The target, a YokE-like PH domain-containing protein from Clostridium: MKINDDTITEILSPCLKKSDSVLYYCYGIINAKIGSMITADDRNYIIGFTDKKLIIIRLDGEEEPKKSIAISYKQIKYATTSNWLLGFGYTIKMYFDNEFMLEFELKKNVLGIKEQKENLREICEMLNKKFE

The starting design, an 81-residue minibinder: MSRRERRLRRKYERVVRLLSALLEELIRDEGNPERREVYRAMLAILRRARNAPAEELRRVIKIAQQILALFDDDYEAEDDD

This is the structural model for those sequences.
């Protein structure tokens, strides 16, 4: 499947309840850290942010959506954002109870996704306000 | 501890046992050593939380299931919404 701004919104739409809307979305890599262990995962993800939760969709090697989960912001103890790749990307870390952490590695420029850079700016701003 | 709290703890203890058994199977069958260690780390966290209050058990189970659903092709997380 071709991944772009239009297909991302189509992929996210079935994952939303009627009262939900996606404020921002992005595309990138997710690592999980559990205690001292970090996953090695080459799969790409779509992440949609609503006012109350984020929706994570795993893509397969042909970029077809395979799995989705929803994580409420209430589950997140705190989150940090930082520049990555000399400013060409962001790293977002979300910390959960009991040493679970998700790390998002997000490039600002992604072929076909015109809104990626502006969405990432908005996502980082929103998370910084929510979690400081 | 109240009757409600005791009932919830039994429910979540049952889920922890099932999830731990799944992780033990994943560890046995996983060929990638880095992924095996991730499963072992998750199992260790669940074992440490075994005696926690019901609400803490619920939170630990939820995030563990969500992470498994992302990374294990066969696992489906339960939706409690």
């Amino acid at each position: 499947m071709k991944i772009n701004d239009d297909t991302i919104t189509e992929i996210l739409s079935p994952c939303l309840k009627k009262s939900d809307s996606v404020l921002y979305y992005c595309y990138g890599i997710i690592n999980a850290k559990i205690g001292s262990m970090i996953t090695a995962d080459d799969r790409n993800y779509i992440i949609g942010f609503t006012d109350k939760k984020l929706i994570i969709i795993r893509l397969d090697g042909e970029e077809e959506p395979k799995k989705s989960i929803a994580i409420s912001y209430k589950q997140i103890k705190y989150a940090t954002t930082s520049n990555w790749l000399l400013g060409f990307g962001y790293t977002i870390k979300m910390y959960f109870d009991n040493e679970f952490m998700l790390e998002f590695e997000l490039k600002k420029n992604v072929l076909g996704i015109k809104e990626q850079k502006e969405n990432l700016r908005e996502i980082c701003e929103m998370l910084n306000k929510k979690f400081e | 501890m109240s009757r409600r709290e005791r009932r919830l703890r039994r429910k979540y203890e049952r889920v922890v046992r099932l999830l731990s058994a799944l992780l033990e199977e994943l560890i046995r069958d996983e060929g990638n050593p880095e992924r095996r260690e991730v499963y072992r780390a998750m199992l260790a966290i669940l074992r440490r939380a075994r005696n926690a209050p019901a609400e803490e058990l619920r939170r630990v189970i939820k995030i563990a299931q969500q992470i498994l659903a992302l990374f294990d092709d066969d696992y489906e997380a339960e939706d409690d919404d």

The site is made mostly of strands and loops. The binder's second helix lies against target I34 and the loop holding M37 and T39, while its third helix covers target F96, F100, Y45, I56 and I69. Its acidic tail runs past target R43, R58 and K67. Nothing here is measured in the lab: every structure and outcome is a computer prediction.

The first mutant combines E37L, I67T and L70A. Binder E37 rests on target M37 and binder I67 on target F100, while L70 nestles among target Y45, I56 and I69. The combination is expected to reduce affinity sharply, and no reliable binding mode emerges. Shrinking two nonpolar side chains probably leaves gaps in the interface, though the edits cannot be judged separately.

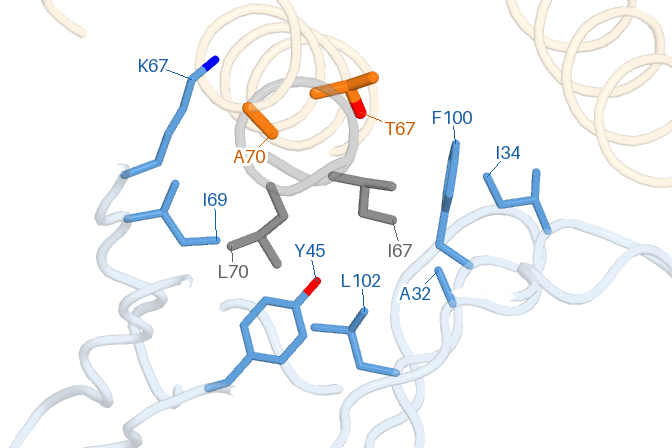
L70A and I67T overlaid on the earlier pose near target Y45, I69 and F100, with old side chains gray, new ones orange and target residues blue. These views use one predicted model apiece and draw its polar contacts as dashes; the discussion ignores those that don't recur across predictions.

D72E lengthens a tail residue that forms a backbone hydrogen bond with target K67. The calculation is indifferent, so the starting sequence remains the working design. Glutamate keeps both the bond and the charge, which likely explains the tie.

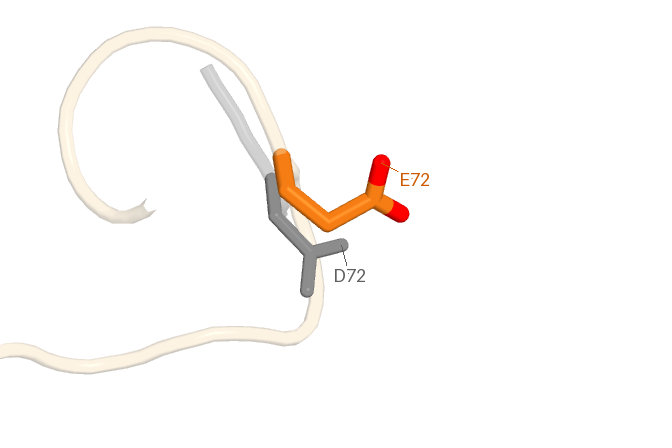
D72E, with no target residue near enough to draw.

Next come A41E and A77L. Binder A41 sits against target I34 and M37, and A77 has no lasting contact. This pair is favored by the calculation and enters the working design. E41 keeps alanine's contacts, reaches target G35 and hydrogen-bonds to the backbone of target S36, despite lying near the like-charged target E99. L77 grazes target I69, and target K67 gains a backbone hydrogen bond with binder A69 and a salt bridge with binder E76. Either edit could be responsible.

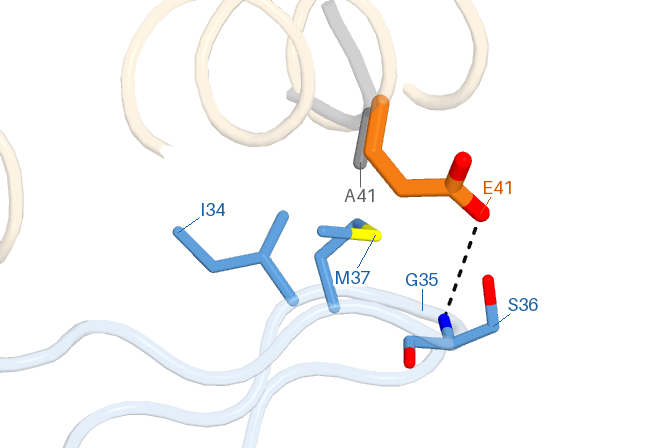
A41E beside target I34, G35, S36 and M37.

Q66Y, L70Y and D81L are tried together. Binder Q66 hydrogen-bonds to target Q75 and the backbone of target A70, L70 occupies its nonpolar patch, and D81 only brushes target K17. The calculation strongly disfavors this mutant and cannot place it with confidence. Tyrosine may be too bulky at 70, or unable to reproduce glutamine's bonds at 66.

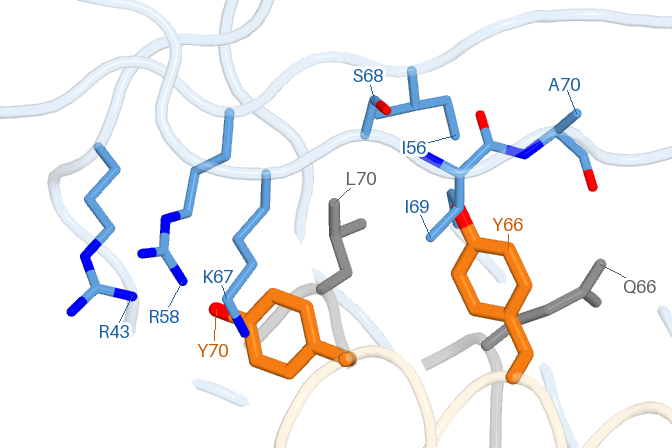
L70Y and Q66Y overlaid on the earlier pose near target I56, R58, I69 and A70.

Another mutant carries R59Y, Q66E and D72L. In the starting structure, binder R59 pairs with target D97, Q66 bonds to target A70 and Q75, and D72 meets target K67. A large drop in affinity is expected, with no dependable pose. One plausible cause is that glutamate, unlike glutamine, cannot donate a side-chain hydrogen bond, but the lost charges at 59 and 72 may also matter.

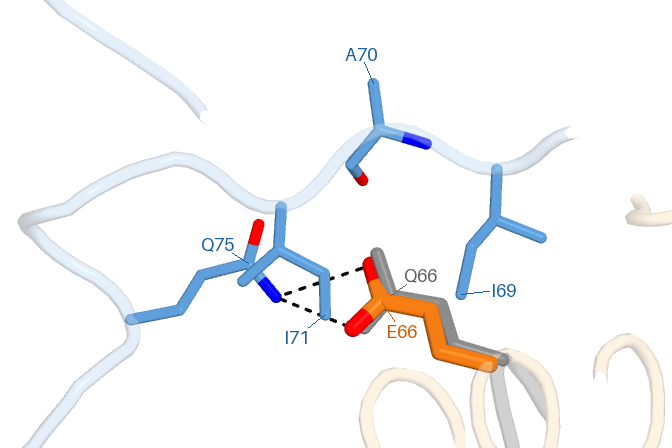
Q66E near target I69, A70, I71 and Q75.

Q66K, L70A and F71Y all fall in the third helix. Next to the hydrogen-bonding Q66 and the packed L70, binder F71 lies on target A32 and D41 and makes a backbone bond with target R43. These edits are heavily disfavored, and the placement becomes uncertain. Disturbing several neighboring contacts at once probably loosens the helix's grip.

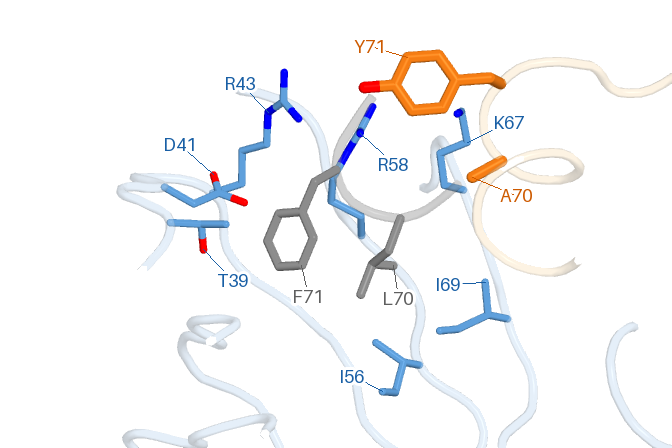
F71Y and L70A overlaid on the earlier pose near target D41, R43, I56 and I69.

E34R reverses the charge of a binder residue that only skims target M37 and A40. It is expected to enhance affinity and is carried forward. Arginine settles against target A40, and in later structures it hydrogen-bonds to the backbone of target I38. Its long reach and its hydrogen-bond donors seem to suit this loop.

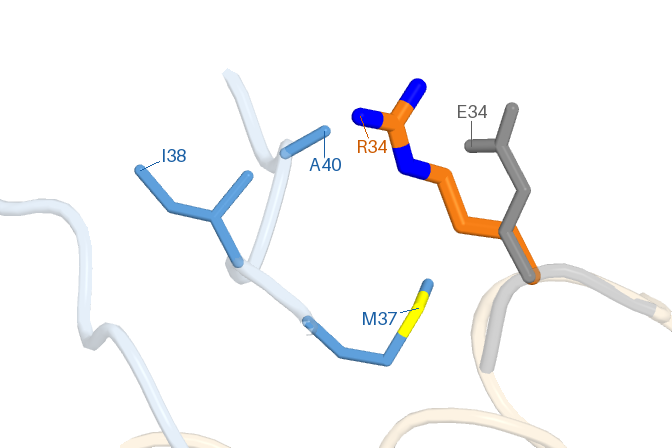
E34R beside target M37, I38 and A40.

V16Y, S20A and E25R alter the binder's first helix at positions with no steady target contact. The calculation favors the trio, and all three join the working design. The new residues stay off the target too, and a hydrogen bond between binder E56 and target N98 disappears, so the contacts do not explain the gain.

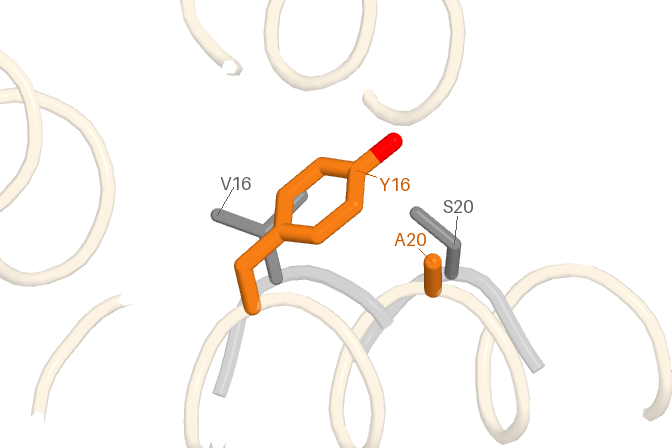
V16Y and S20A, with no target residue near enough to draw.

E41K and I63K introduce two lysines. Binder E41 packs against target I34 and M37 and bonds to target S36, while I63 lies on target F96 and F100. Affinity is expected to fall steeply, and no trustworthy complex forms in the prediction. Burying a charge against two phenylalanines is probably costly, although the edit at 41 may contribute.

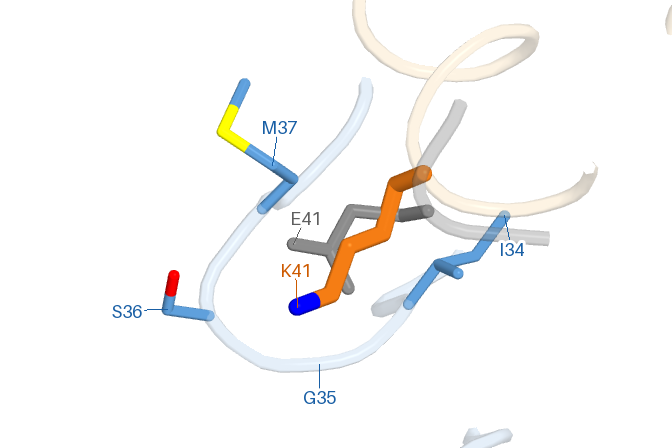
E41K near target I34, G35, S36 and M37.

Y75E replaces a tail residue that has a backbone hydrogen bond with target K67. This mutant is disfavored. E75 makes no lasting contact, and although binder D72 gains a backbone bond with target R58, binder A64, A69 and F71 let go of target F100, K67 and D41, respectively. Tyrosine may help hold the tail and the adjoining helix in position.

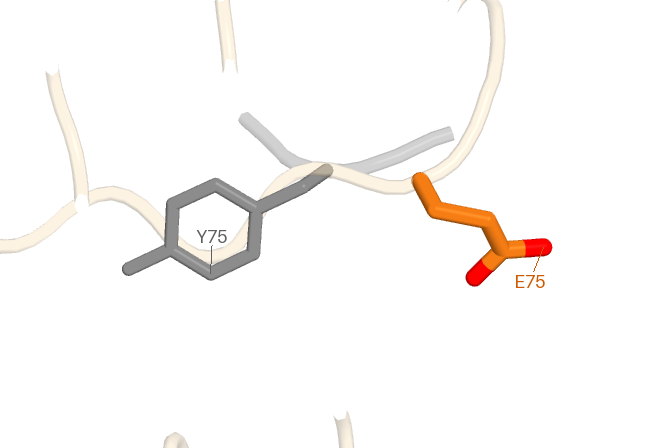
Y75E, with no target residue near enough to draw.

P33S changes a residue in the binder's second helix that has no steady hold on the target. Predicted affinity is essentially unchanged, and proline stays. Serine makes no lasting contact either, so the interface probably has little at stake here.

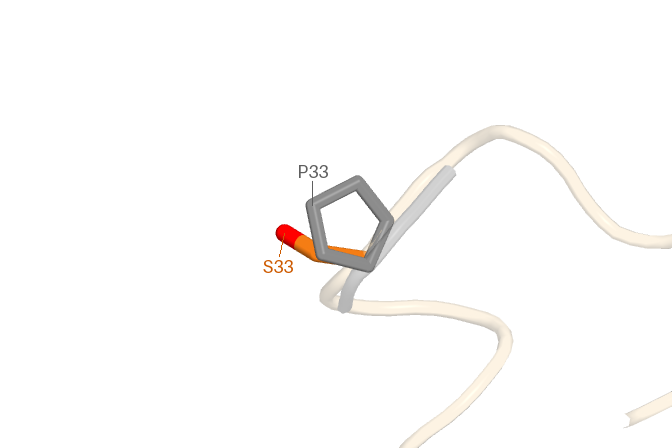
P33S, with no target residue near enough to draw.

With R35W, the residue replaced is a binder arginine close to target R43. The edit is expected to enhance affinity and becomes part of the working design. Tryptophan packs against target T39, binder F71 extends its contacts to target I30 and N31, and binder L77 now sits on target I69. The likely benefit is twofold: repulsion between positive charges is gone, and a broad ring adds packing.

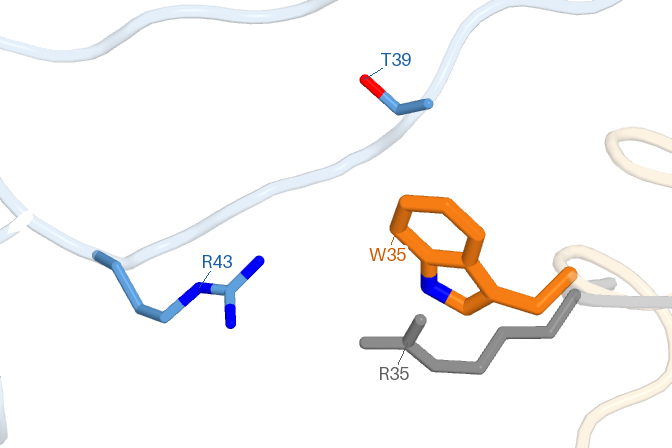
R35W beside target T39 and R43.

D73W puts the same ring in the tail, where binder D73 forms salt bridges with target R43 and R58 and a backbone bond with target K67. The calculation disfavors it by a wide margin. Tryptophan keeps the backbone bond but cannot form the salt bridges. Binder V38 gains contact with target M37, but binder A69 loses target K67, and F71 loses target I30 and N31. A negative charge between the arginines appears to anchor this whole region.

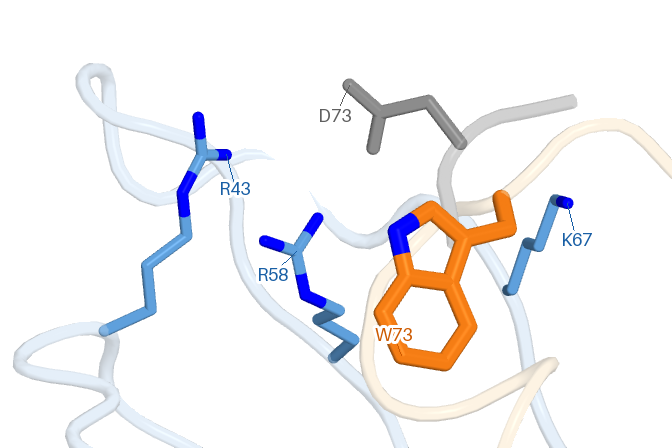
D73W beside target R43, R58 and K67.

Y16S, E41K and F71Y follow. Binder Y16 is off the interface, E41 meets target I34, S36 and M37, and F71 packs on target I30, N31, A32 and D41. Together the edits are expected to reduce affinity greatly. S16 stays off the target, K41 merely grazes target E99, and Y71 keeps only target D41 for packing. Binder R34, I45 and R48 also lose their links to target I38, I34 and E99, respectively. Both helices seem less well seated, though no single edit can be blamed.

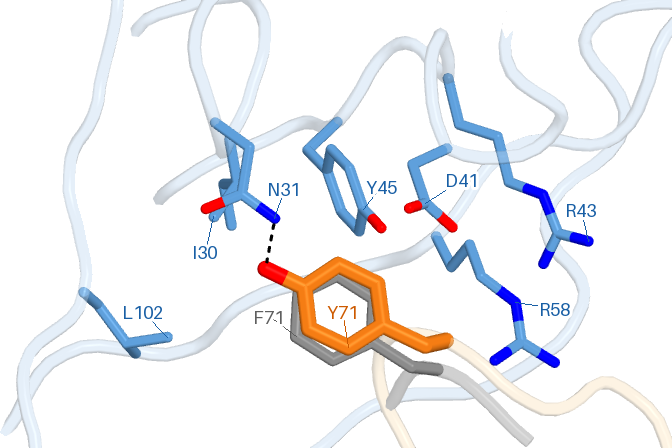
F71Y among target I30, N31, D41, R43 and R58.

The next mutant has I45H, A64S and F71L. Binder I45 and A64 both touch target F100, I45 also touches target I34, and F71 spreads over target I30, N31, A32 and D41. It is strongly disfavored and yields no reliable pose. Histidine and serine probably bring unwelcome polarity to a nonpolar surface, and leucine offers less area than phenylalanine.

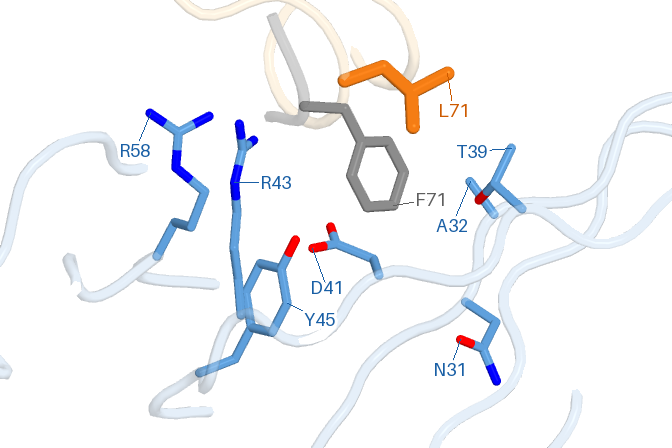
F71L near target N31, A32, D41 and R43.

E37S, A69Y and L70K change binder E37 on target M37, binder A69 with its backbone bond to target K67, and binder L70 on target Y45, I56 and I69. A severe loss of affinity is expected, and the binder's position is left uncertain. Lysine at 70 would put a positive charge in a greasy patch near target R58, a plausible cause that this mutant does not isolate.

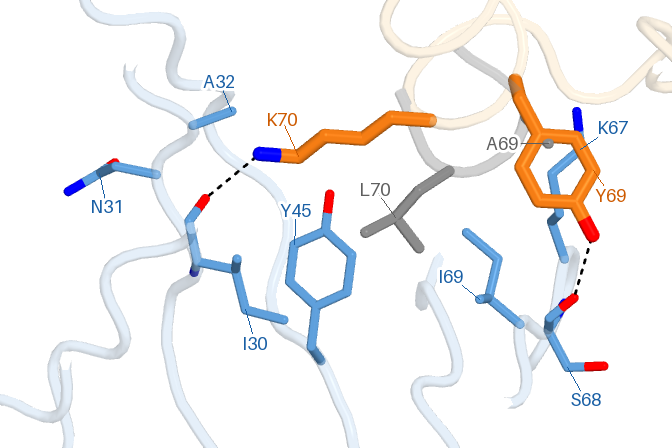
L70K and A69Y overlaid on the earlier pose near target Y45, K67, S68 and I69.

E41R replaces, on its own, the binder glutamate that meets target I34, S36 and M37. It is expected to reduce affinity, so glutamate stays. Arginine holds on to target I34 and S36 but loses M37. A positive charge might seem attractive with target E99 nearby, yet neither arginine here nor lysine in the earlier combinations is favored, suggesting that fit against the loop matters more.

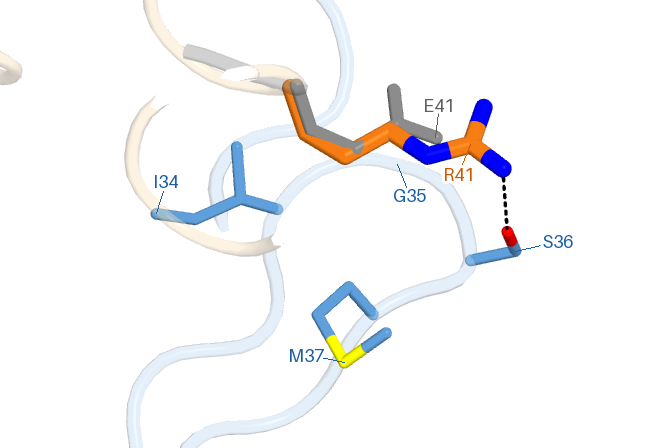
E41R beside target I34, G35, S36 and M37.

The best design carries V16Y, S20A, E25R, E34R, R35W, A41E and A77L. It has a confidently modelled interface and is expected to bind far better than the starting design.

Its sequence: MSRRERRLRRKYERVYRLLAALLERLIRDEGNPRWREVYREMLAILRRARNAPAEELRRVIKIAQQILALFDDDYELEDDD

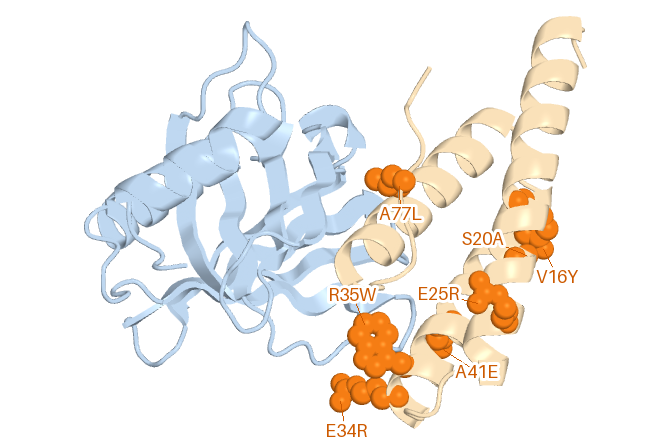
The final complex, with the target pale blue, the binder pale orange and side chains that differ from the start as orange spheres.

For this target, the predictions favor a nonpolar center: binder M42, I45, I63, A64 and I67 around target F100, leucine at 70 on target Y45, I56 and I69, and phenylalanine at 71 over target I30 to A32. Glutamine at 66 supplies hydrogen bonds alongside. Every mutant that alters these positions is strongly disfavored, though always with several edits at once, and M42 is untested. Along the target loop from G35 to A40, the calculation prefers arginine at binder position 34, tryptophan at 35 and glutamate at 41. In the tail it prefers aspartate at 73, facing target R43 and R58, and tyrosine at 75, while either acidic residue serves at 72. The predictions argue against polar or resized side chains in the center, a positive charge at 35 or 41, and the loss of the negative charge at 73.